# Design review of a minibinder against a Caudoviricetes coil containing protein

The target was a coil containing protein from unclassified Caudoviricetes.

Target sequence: MNKLTNAQIAVMKTPAAMEIIANEAYASLAVKLNTTSDLVKQAVESGNENALKMFAQLVTVGINQAASLVE

Starting binder: SIFIFLAKNMTKEQLIDFLSEFFKYQKEKLLEEMKKEIKKLAEEYKGNPEKLIEKVNEFLKEIYKEFEKVEKALEKLKQ

Predicted starting complex, target first:
């Protein structure tokens, strides 16, 4: 069971699943930034300039981590 | 990390599609929170429309700048 099925991926694209995955992504970024996932989430949800910067960091970290494993 | 999990459990094509959808979801949620921030600015600068316009334009400029970085990062993954 090493790959997700198309049905599993479709479930992961639902808003509820996206929110769960987002919370896991905040936790991953929090480790990188040596802070808590609650503070990362608070920053992202602030709606100000800090939210934009935190979002950009999330994308950068996520893409870099994913790219390191994809042939 | 959730990104490592996704990378190990999807084909490259599935991963690119999913991350596009995921970051689009995040962008839309972020835009909803930013609308609330703009409404707060409108209340704060009620009676000073020139200053309000200045603040909103500065905020929109930063929004487009950061979103461009995201799109460039996604394009790099496709290569």
């Amino acid at each position: 069971m090493n790959k997700l099925t198309n049905a599993q991926i479709a479930v992961m694209k639902t808003p509820a699943a996206m929110e769960i995955i987002a919370n896991e992504a905040y936790a991953s970024l929090a480790v990188k930034l040596n802070t808590t996932s609650d503070l990362v989430k608070q920053a992202v949800e602030s709606g100000n300039e800090n939210a934009l910067k935190m979002f950009a960091q999330l994308v950068t970290v996520g893409i870099n981590q994913a790219a390191s494993l994809v042939e | 990390s959730i990104f490592i999990f996704l990378a190990k459990n999807m084909t490259k094509e599935q991963l690119i599609d999913f991350l596009s959808e995921f970051f689009k979801y995040q962008k839309e949620k972020l835009l909803e929170e930013m609308k609330k921030e703009i409404k707060k600015l409108a209340e704060e600068y009620k009676g000073n429309p020139e200053k309000l316009i200045e603040k909103v334009n500065e905020f929109l400029k930063e929004i487009y700048k950061e979103f461009e970085k995201v799109e460039k990062a996604l394009e790099k993954l496709k290569q």

All structures and binding outcomes described here were predicted by computation, not measured.

Trial 1. The binder edits were M10F, K12W and K29E. Met10, in a loop, lay against target Leu4 and Ile9, its backbone hydrogen bonded to Lys3. On the binder's second helix, Lys12 touched target Val70 and Lys29 grazed target Glu19. The predicted interface was far worse than that of the starting design, which remained the baseline. No reliable pose emerged, though two bulky rings may have crowded the fit around the loop.

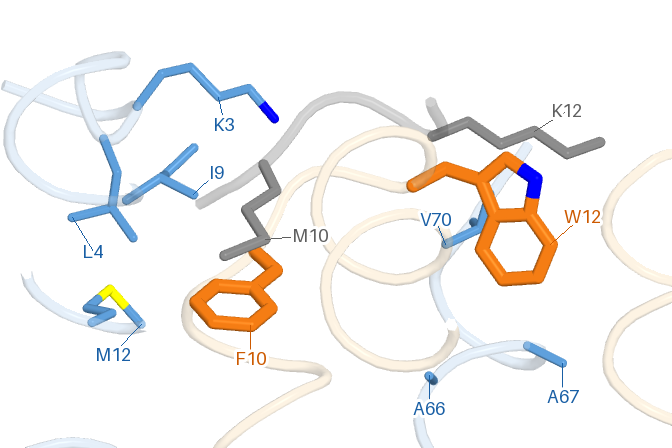
M10F and K12W overlaid on the earlier pose near target Leu4, Ile9 and Val70, with old side chains gray, new ones orange and target residues blue. Only one of the repeated predictions is pictured each time, with dashes for its possible hydrogen bonds; the text goes by what most predictions agree on, which may be fewer bonds.

Trial 2. L15G and E37Y changed the second helix, where Leu15 brushed target Ala66 and Val70 and Glu37 rested on target Gly47. The edited binder was predicted to bind far less strongly. Its placement was uncertain; glycine, which removes a hydrophobic side chain and loosens helices, was one plausible cause.

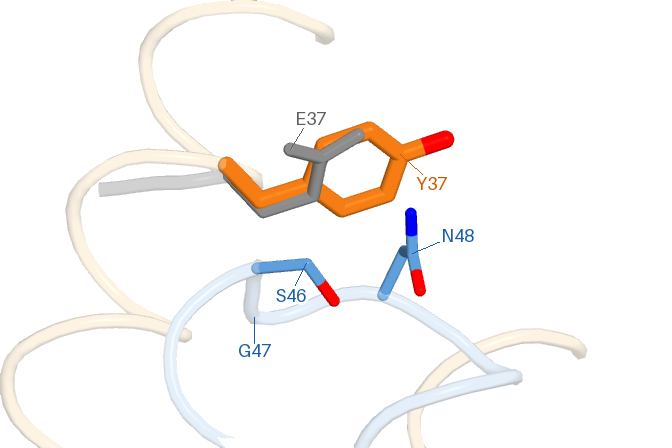
E37Y overlaid on the earlier pose beside target Ser46, Gly47 and Asn48.

Trial 3. S1N replaced the terminal serine that hydrogen bonded to target Gln65, and V70F replaced a third-helix valine seated against target Phe55 and Val59. Carrying both, the binder was expected to bind far worse than the baseline. The new contacts were unresolved, but phenylalanine may have been too large for the valine's space.

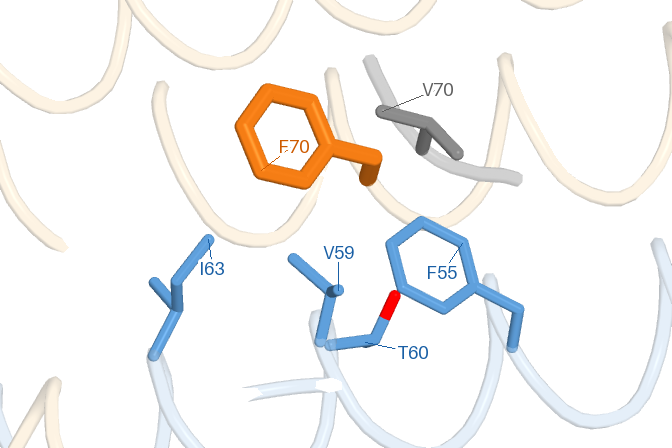
V70F with target Phe55, Val59, Thr60 and Ile63.

Trial 4. This trial combined F3S, M10E and K12I. Phe3, on the first helix, covered target Ala25, Leu58 and Gly62, while Met10 met target Leu4 and Ile9 and Lys12 met target Val70. The computed interface fell far below the baseline's. No dependable arrangement was found, possibly because serine and glutamate brought polar groups to two hydrophobic patches.

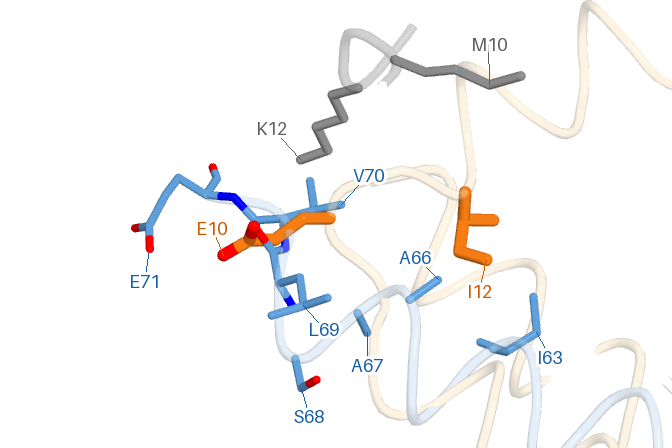
M10E and K12I overlaid on the earlier pose, with target Ile63 and Ala66 through Glu71.

Trial 5. K8A shortened a first-helix lysine lying along target Leu69, and L19M replaced a second-helix leucine just reaching target Ile63 and Ala66. Predicted binding was weaker, and the pose was uncertain. Lysine's hydrocarbon stem can shield a leucine, so losing that cover may have contributed.

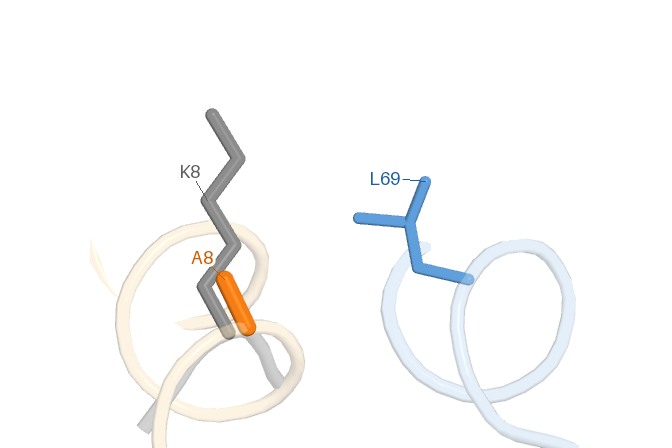
K8A beside target Leu69.

Trial 6. The edits were Y25R, M34I and V70L. On the second helix, Tyr25 leaned on target Pro15 and Met18 and hydrogen bonded to Glu19, while Met34 touched target Leu52. Binder Val70 faced target Phe55 and Val59. The variant was modelled as binding far worse than the baseline, without a trustworthy pose. Arginine could in principle pair with target Glu19, but perhaps could not replace the ring's packing.

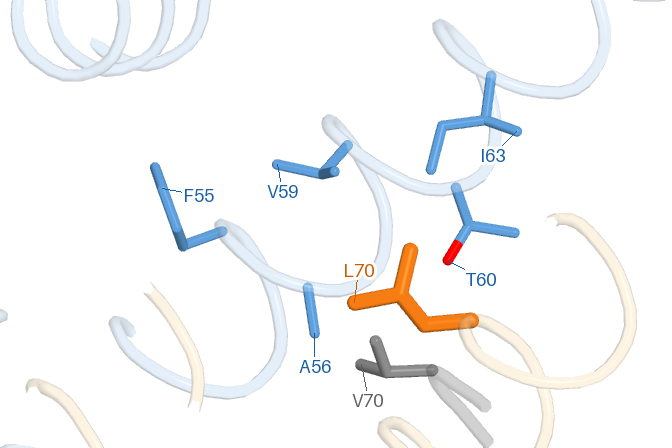
V70L among target Phe55, Val59, Thr60 and Ile63.

Trial 7. N9Q came with E62Q and E66D. Asn9, on the first helix, touched target Leu4 and shared a backbone hydrogen bond with it. On the third helix, Glu62 skimmed target Glu49 and Leu52, and Glu66 rested on that leucine. The predicted interface was far poorer than the baseline's. The binder could not be placed reliably, leaving the cost of such conservative edits unexplained.

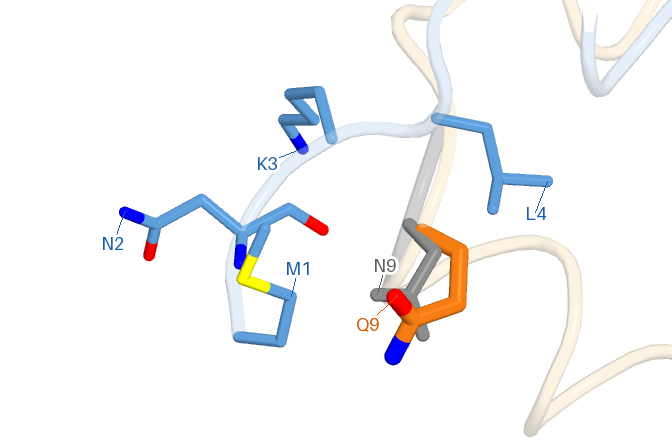
N9Q beside target Met1, Asn2, Lys3 and Leu4.

Trial 8. Q14E and E33G both fell on the second helix. Gln14 hydrogen bonded to target Asn6 and touched Ile9, and Glu33 lay against target Glu45. The binder was predicted to bind far more strongly and became the baseline. Glu14 kept target Ile9 but lost the hydrogen bond, and Gly33 only brushed target Val44 through Gly47. Binder Gln26 gained a hydrogen bond to the backbone of target Met18, and binder Phe59 reached target Leu52. Removing an acid beside target Glu45 plausibly relieved repulsion, while Glu14 may have suited the region bearing target Lys3 and Lys13. Neither edit was tested alone.

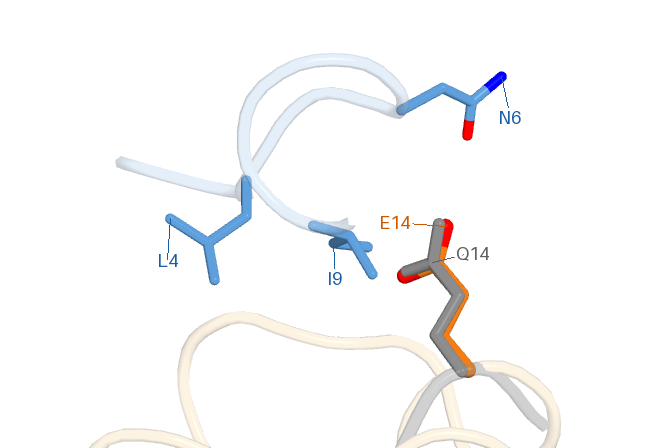
Q14E with target Leu4, Asn6 and Ile9.

Trial 9. The edits were Y25N, Q26Y and L74F. Tyr25 engaged target Pro15, Met18 and Glu19; Gln26 bonded to target Met18 and touched Phe55; and Leu74, on the third helix, sat on target Ile63. Carrying these, the binder was expected to bind far worse than the baseline. Asn25 scarcely reached target Met18, Tyr26 kept target Phe55 but lost the hydrogen bond, and Phe74 only grazed target Ile63. Weakened contacts at all three sites probably added up.

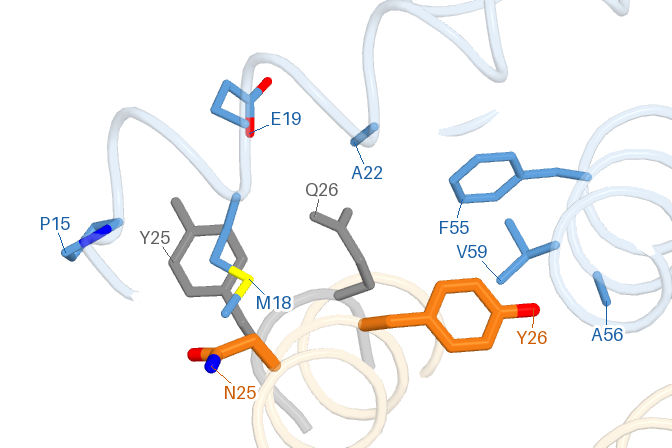
Q26Y and Y25N with target Pro15, Met18, Glu19 and Phe55.

Trial 10. K12N and Y25T changed the residues facing target Val70 and the Pro15, Met18 and Glu19 patch, respectively. I63F replaced a third-helix isoleucine against target Glu49 and Leu52. The modelled interface was far worse than the baseline's. No clear pose supported an explanation, though threonine was probably too short to stand in for tyrosine.

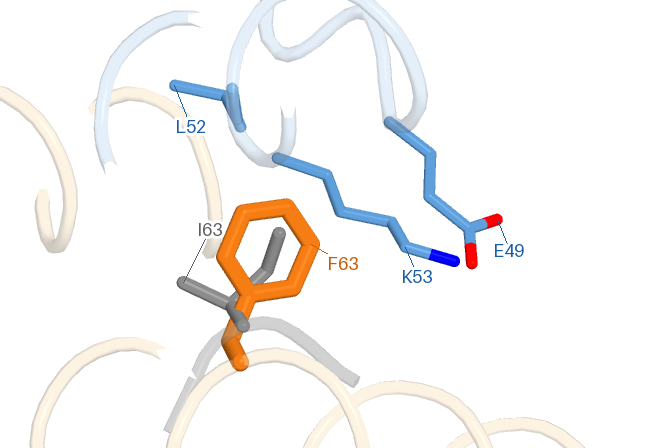
I63F with target Glu49, Leu52 and Lys53.

Trial 11. This trial made I4W, F22I and E37T. Ile4, on the first helix, touched target Leu69; Phe22, on the second, spanned target Met18, Ile21 and Val59; and Glu37 met target Gly47. Binding was predicted to be far weaker. Trp4 retained its contact and Thr37 hydrogen bonded to the backbone of target Gly47, but Ile22 no longer reached target Val59. Losing the ring's reach may have outweighed the new bond.

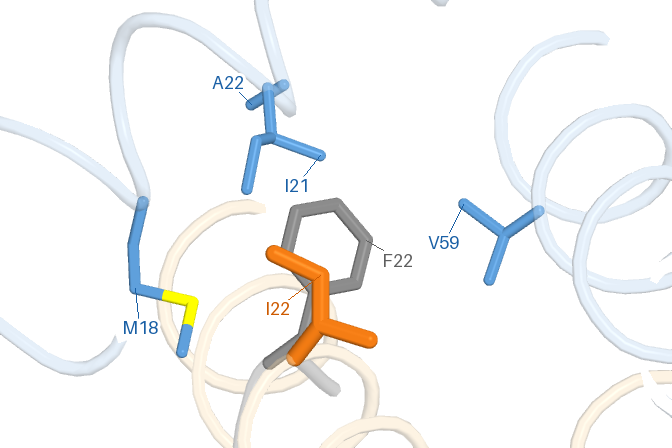
F22I with target Met18, Ile21, Ala22 and Val59.

Trial 12. K12H, E37R and F67V altered residues that touched target Val70, Gly47 and Ala56, respectively. With them, the binder was computed to bind far worse than the baseline. Its position was unresolved, but exchanging a large ring for valine may have left a gap beside the third helix.

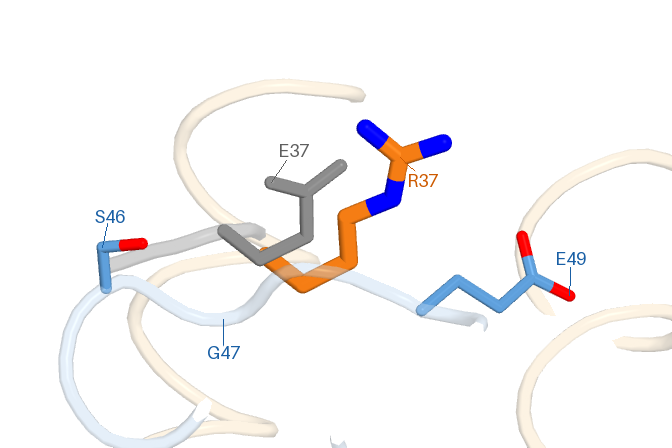
E37R near target Ser46, Gly47 and Glu49.

Trial 13. L15M replaced the leucine now seated on target Ala66 and Val70, and Y25A removed the ring over target Pro15, Met18 and Glu19. The predicted interface was far weaker than the baseline's. Met15 held only target Val70, Ala25 hardly met target Met18, and binder Gln26 lost its hydrogen bond. New contacts from binder Ile2 to target Glu24 apparently could not compensate for the uncovered patch.

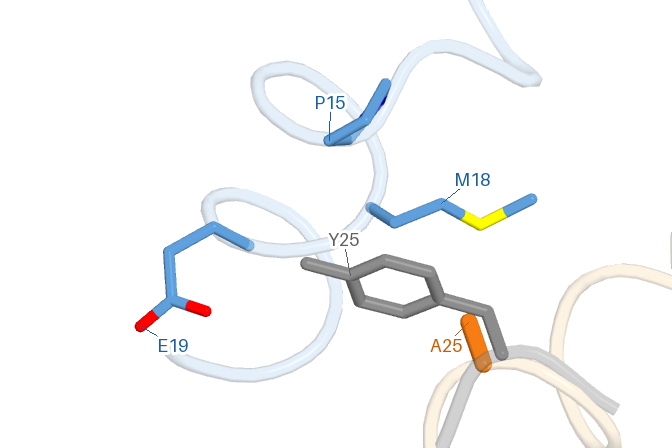
Y25A with target Pro15, Met18 and Glu19.

Trial 14. M34N and L74S placed small polar residues where Met34 lightly touched target Gly47 and Leu52 and Leu74 rested on target Ile63. The edited binder was expected to bind far less strongly. There was no credible pose, but both edits removed hydrophobic surface that may have supported the interface or the binder's own fold.

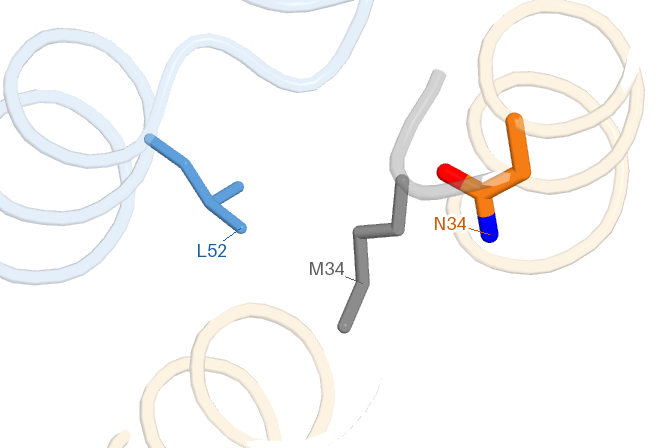
M34N beside target Leu52.

Trial 15. The edits were Y25F, M34T and L74Y. Tyr25 hydrogen bonded to target Glu19, Met34 grazed target Gly47 and Leu52, and Leu74 contacted target Ile63. Carrying them, the binder was predicted to bind far worse than the baseline. Phe25 still touched target Met18 and Glu19 but lost Pro15 and the hydrogen bond, while Thr34 and Tyr74 made only glancing contacts. This suggested that the tyrosine hydroxyl mattered, although the other edits could also have been responsible.

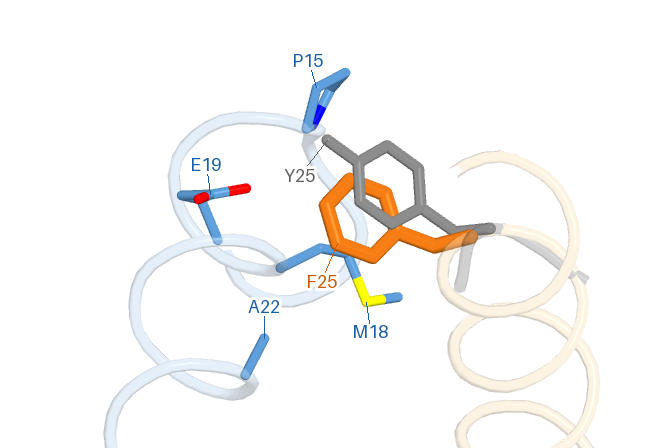
Y25F with target Pro15, Met18, Glu19 and Ala22.

Trial 16. F3L came with F18P and E32K. Phe3 lay on target Leu58, Val59 and Gly62. On the second helix, Phe18 nestled among target Met12, Lys13, Met18 and Ile21, while Glu32 had no lasting target contact. The computed interface was far worse than the baseline's, with no settled pose. Proline probably both disrupted the helix and vacated a hydrophobic pocket.

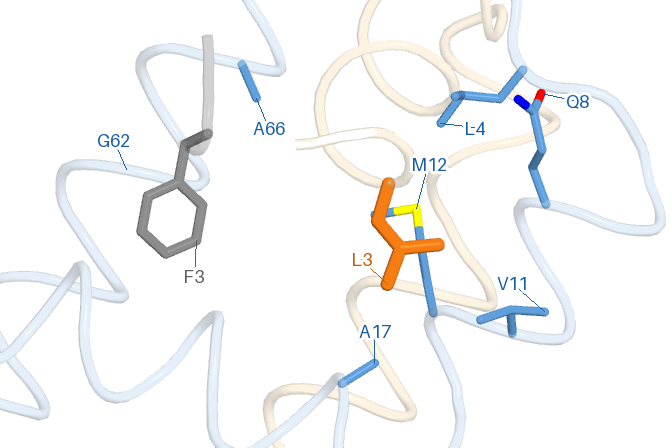
F3L overlaid on the earlier pose, with target residues including Leu4, Met12, Gly62 and Ala66.

Trial 17. F3L came with E37H and I38V. Phe3 lay on target Leu58, Val59 and Gly62, Glu37 touched target Gly47, and the adjacent Ile38 made no consistent target contact. This binder was predicted to bind more strongly and became the baseline. Leu3 settled on target Ile21 and Gly62, and binder Ile2 gained target Ile20 and Glu24. His37 hydrogen bonded to the backbone of target Gly47 and touched Glu49, while Val38 stayed out of the interface. Removing an acid near target Glu49 may have helped, as may the repacked first helix. However, Thr37 had also removed the acid and bonded to that backbone in a losing variant, so those features did not guarantee a gain.

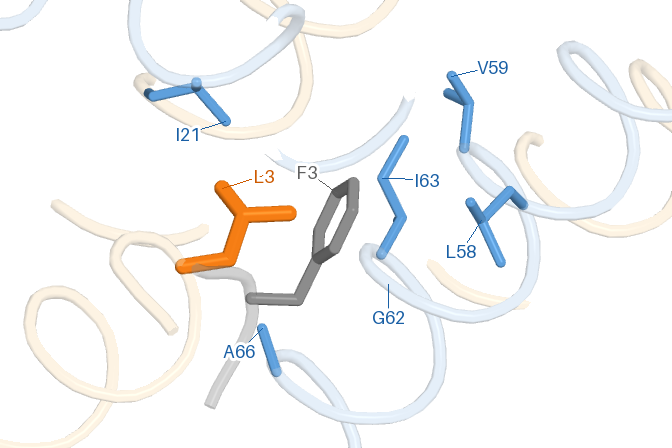
F3L with target Ile21, Leu58, Val59 and Gly62.

Trial 18. F18W, L19V and K36R all lay on the second helix. Phe18 sat among target Met12, Lys13, Met18 and Ile21; Leu19 covered target Ile63, Ala66 and Ala67; and Lys36 bonded to the backbone of target Glu45 and touched Ser46. The variant was modelled as binding far worse than the baseline. Trp18 and Arg36 preserved the old contacts, and Trp18 added a hydrogen bond to the backbone of target Met12. Val19 kept only target Ile63, and the first helix lost contacts with target Ile20, Gln65 and Leu69. The shorter valine, or displacement by the larger ring, may have loosened the fit.

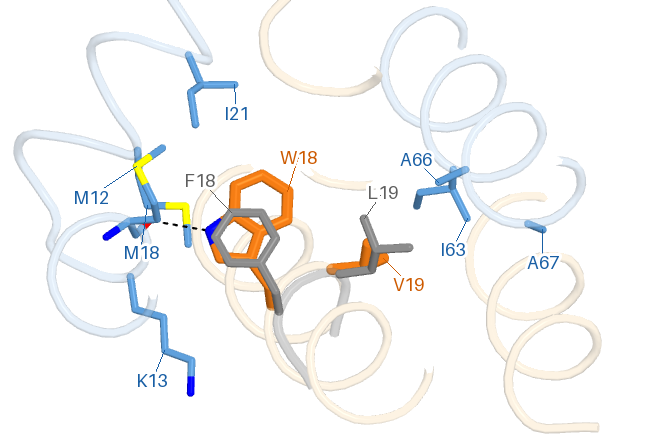
F18W and L19V with target Met12, Met18, Ile21, Ile63 and Ala66.

Trial 19. L6W replaced a first-helix leucine on target Met12, and E14R reversed the charge beside target Ile9. The predicted interface was far worse than the baseline's. Yet Trp6 added target Ala17 and Ile21, and Arg14 hydrogen bonded to target Asn6 and the Leu4 backbone, so their own contacts did not explain the result. Binder Ile4 and Ala7 both left target Leu69, suggesting that tryptophan shifted the first helix. Arginine may also have been unfavorable near target Lys3 and Lys13.

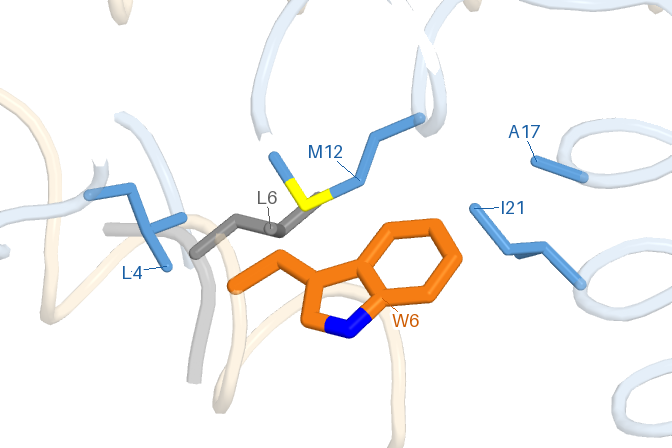
L6W with target Leu4, Met12, Ala17 and Ile21.

The best design came from trial 17 and carried F3L, Q14E, E33G, E37H and I38V. It was predicted to bind far better than the start, with a confidently modelled interface.

Final binder: SILIFLAKNMTKEELIDFLSEFFKYQKEKLLEGMKKHVKKLAEEYKGNPEKLIEKVNEFLKEIYKEFEKVEKALEKLKQ

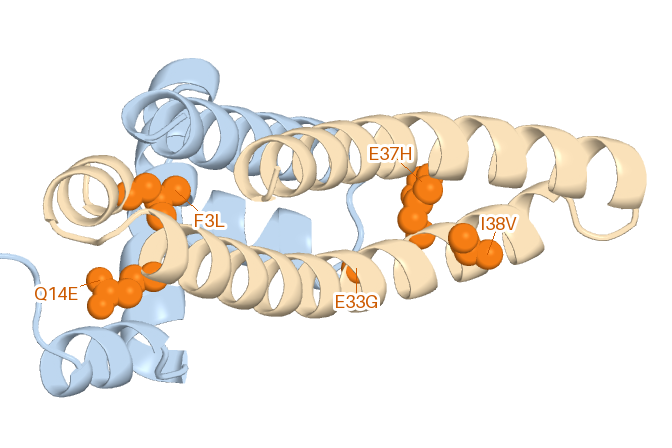
The whole final complex, with the target pale blue, the binder pale orange and side chains that differ from the start as orange spheres.

The predictions favored a closely fitted hydrophobic center. Binder Phe18 and Phe22 covered target Met18 and Ile21, while binder Leu19, Phe23 and Val70 gathered around target Ile63. Aliphatic residues at binder positions 2, 3, 4, 6 and 7 seated the first helix, and Met10 covered target Leu4 and Ile9. Tyrosine appeared to suit binder position 25, offering a ring for target Pro15 and Met18 and a hydroxyl for Glu19. Every variant replacing it fared far worse, although each carried other edits.

At the edges, the favored design had acids at binder positions 14 and 17, the latter pairing with target Lys13, and binder Glu62 paired with target Lys53. It had shed the acids at positions 33 and 37, near target Glu45 and Glu49, and binder Lys36, His37 and Lys40 hydrogen bonded to the target backbone from Glu45 to Gly47. Although no edit was tested alone, the predictions argued against shrinking the central hydrophobic residues, making hydrophobic contacts polar, putting proline in the second helix, or adding bulk at binder positions 6, 10, 18, 70 and 74.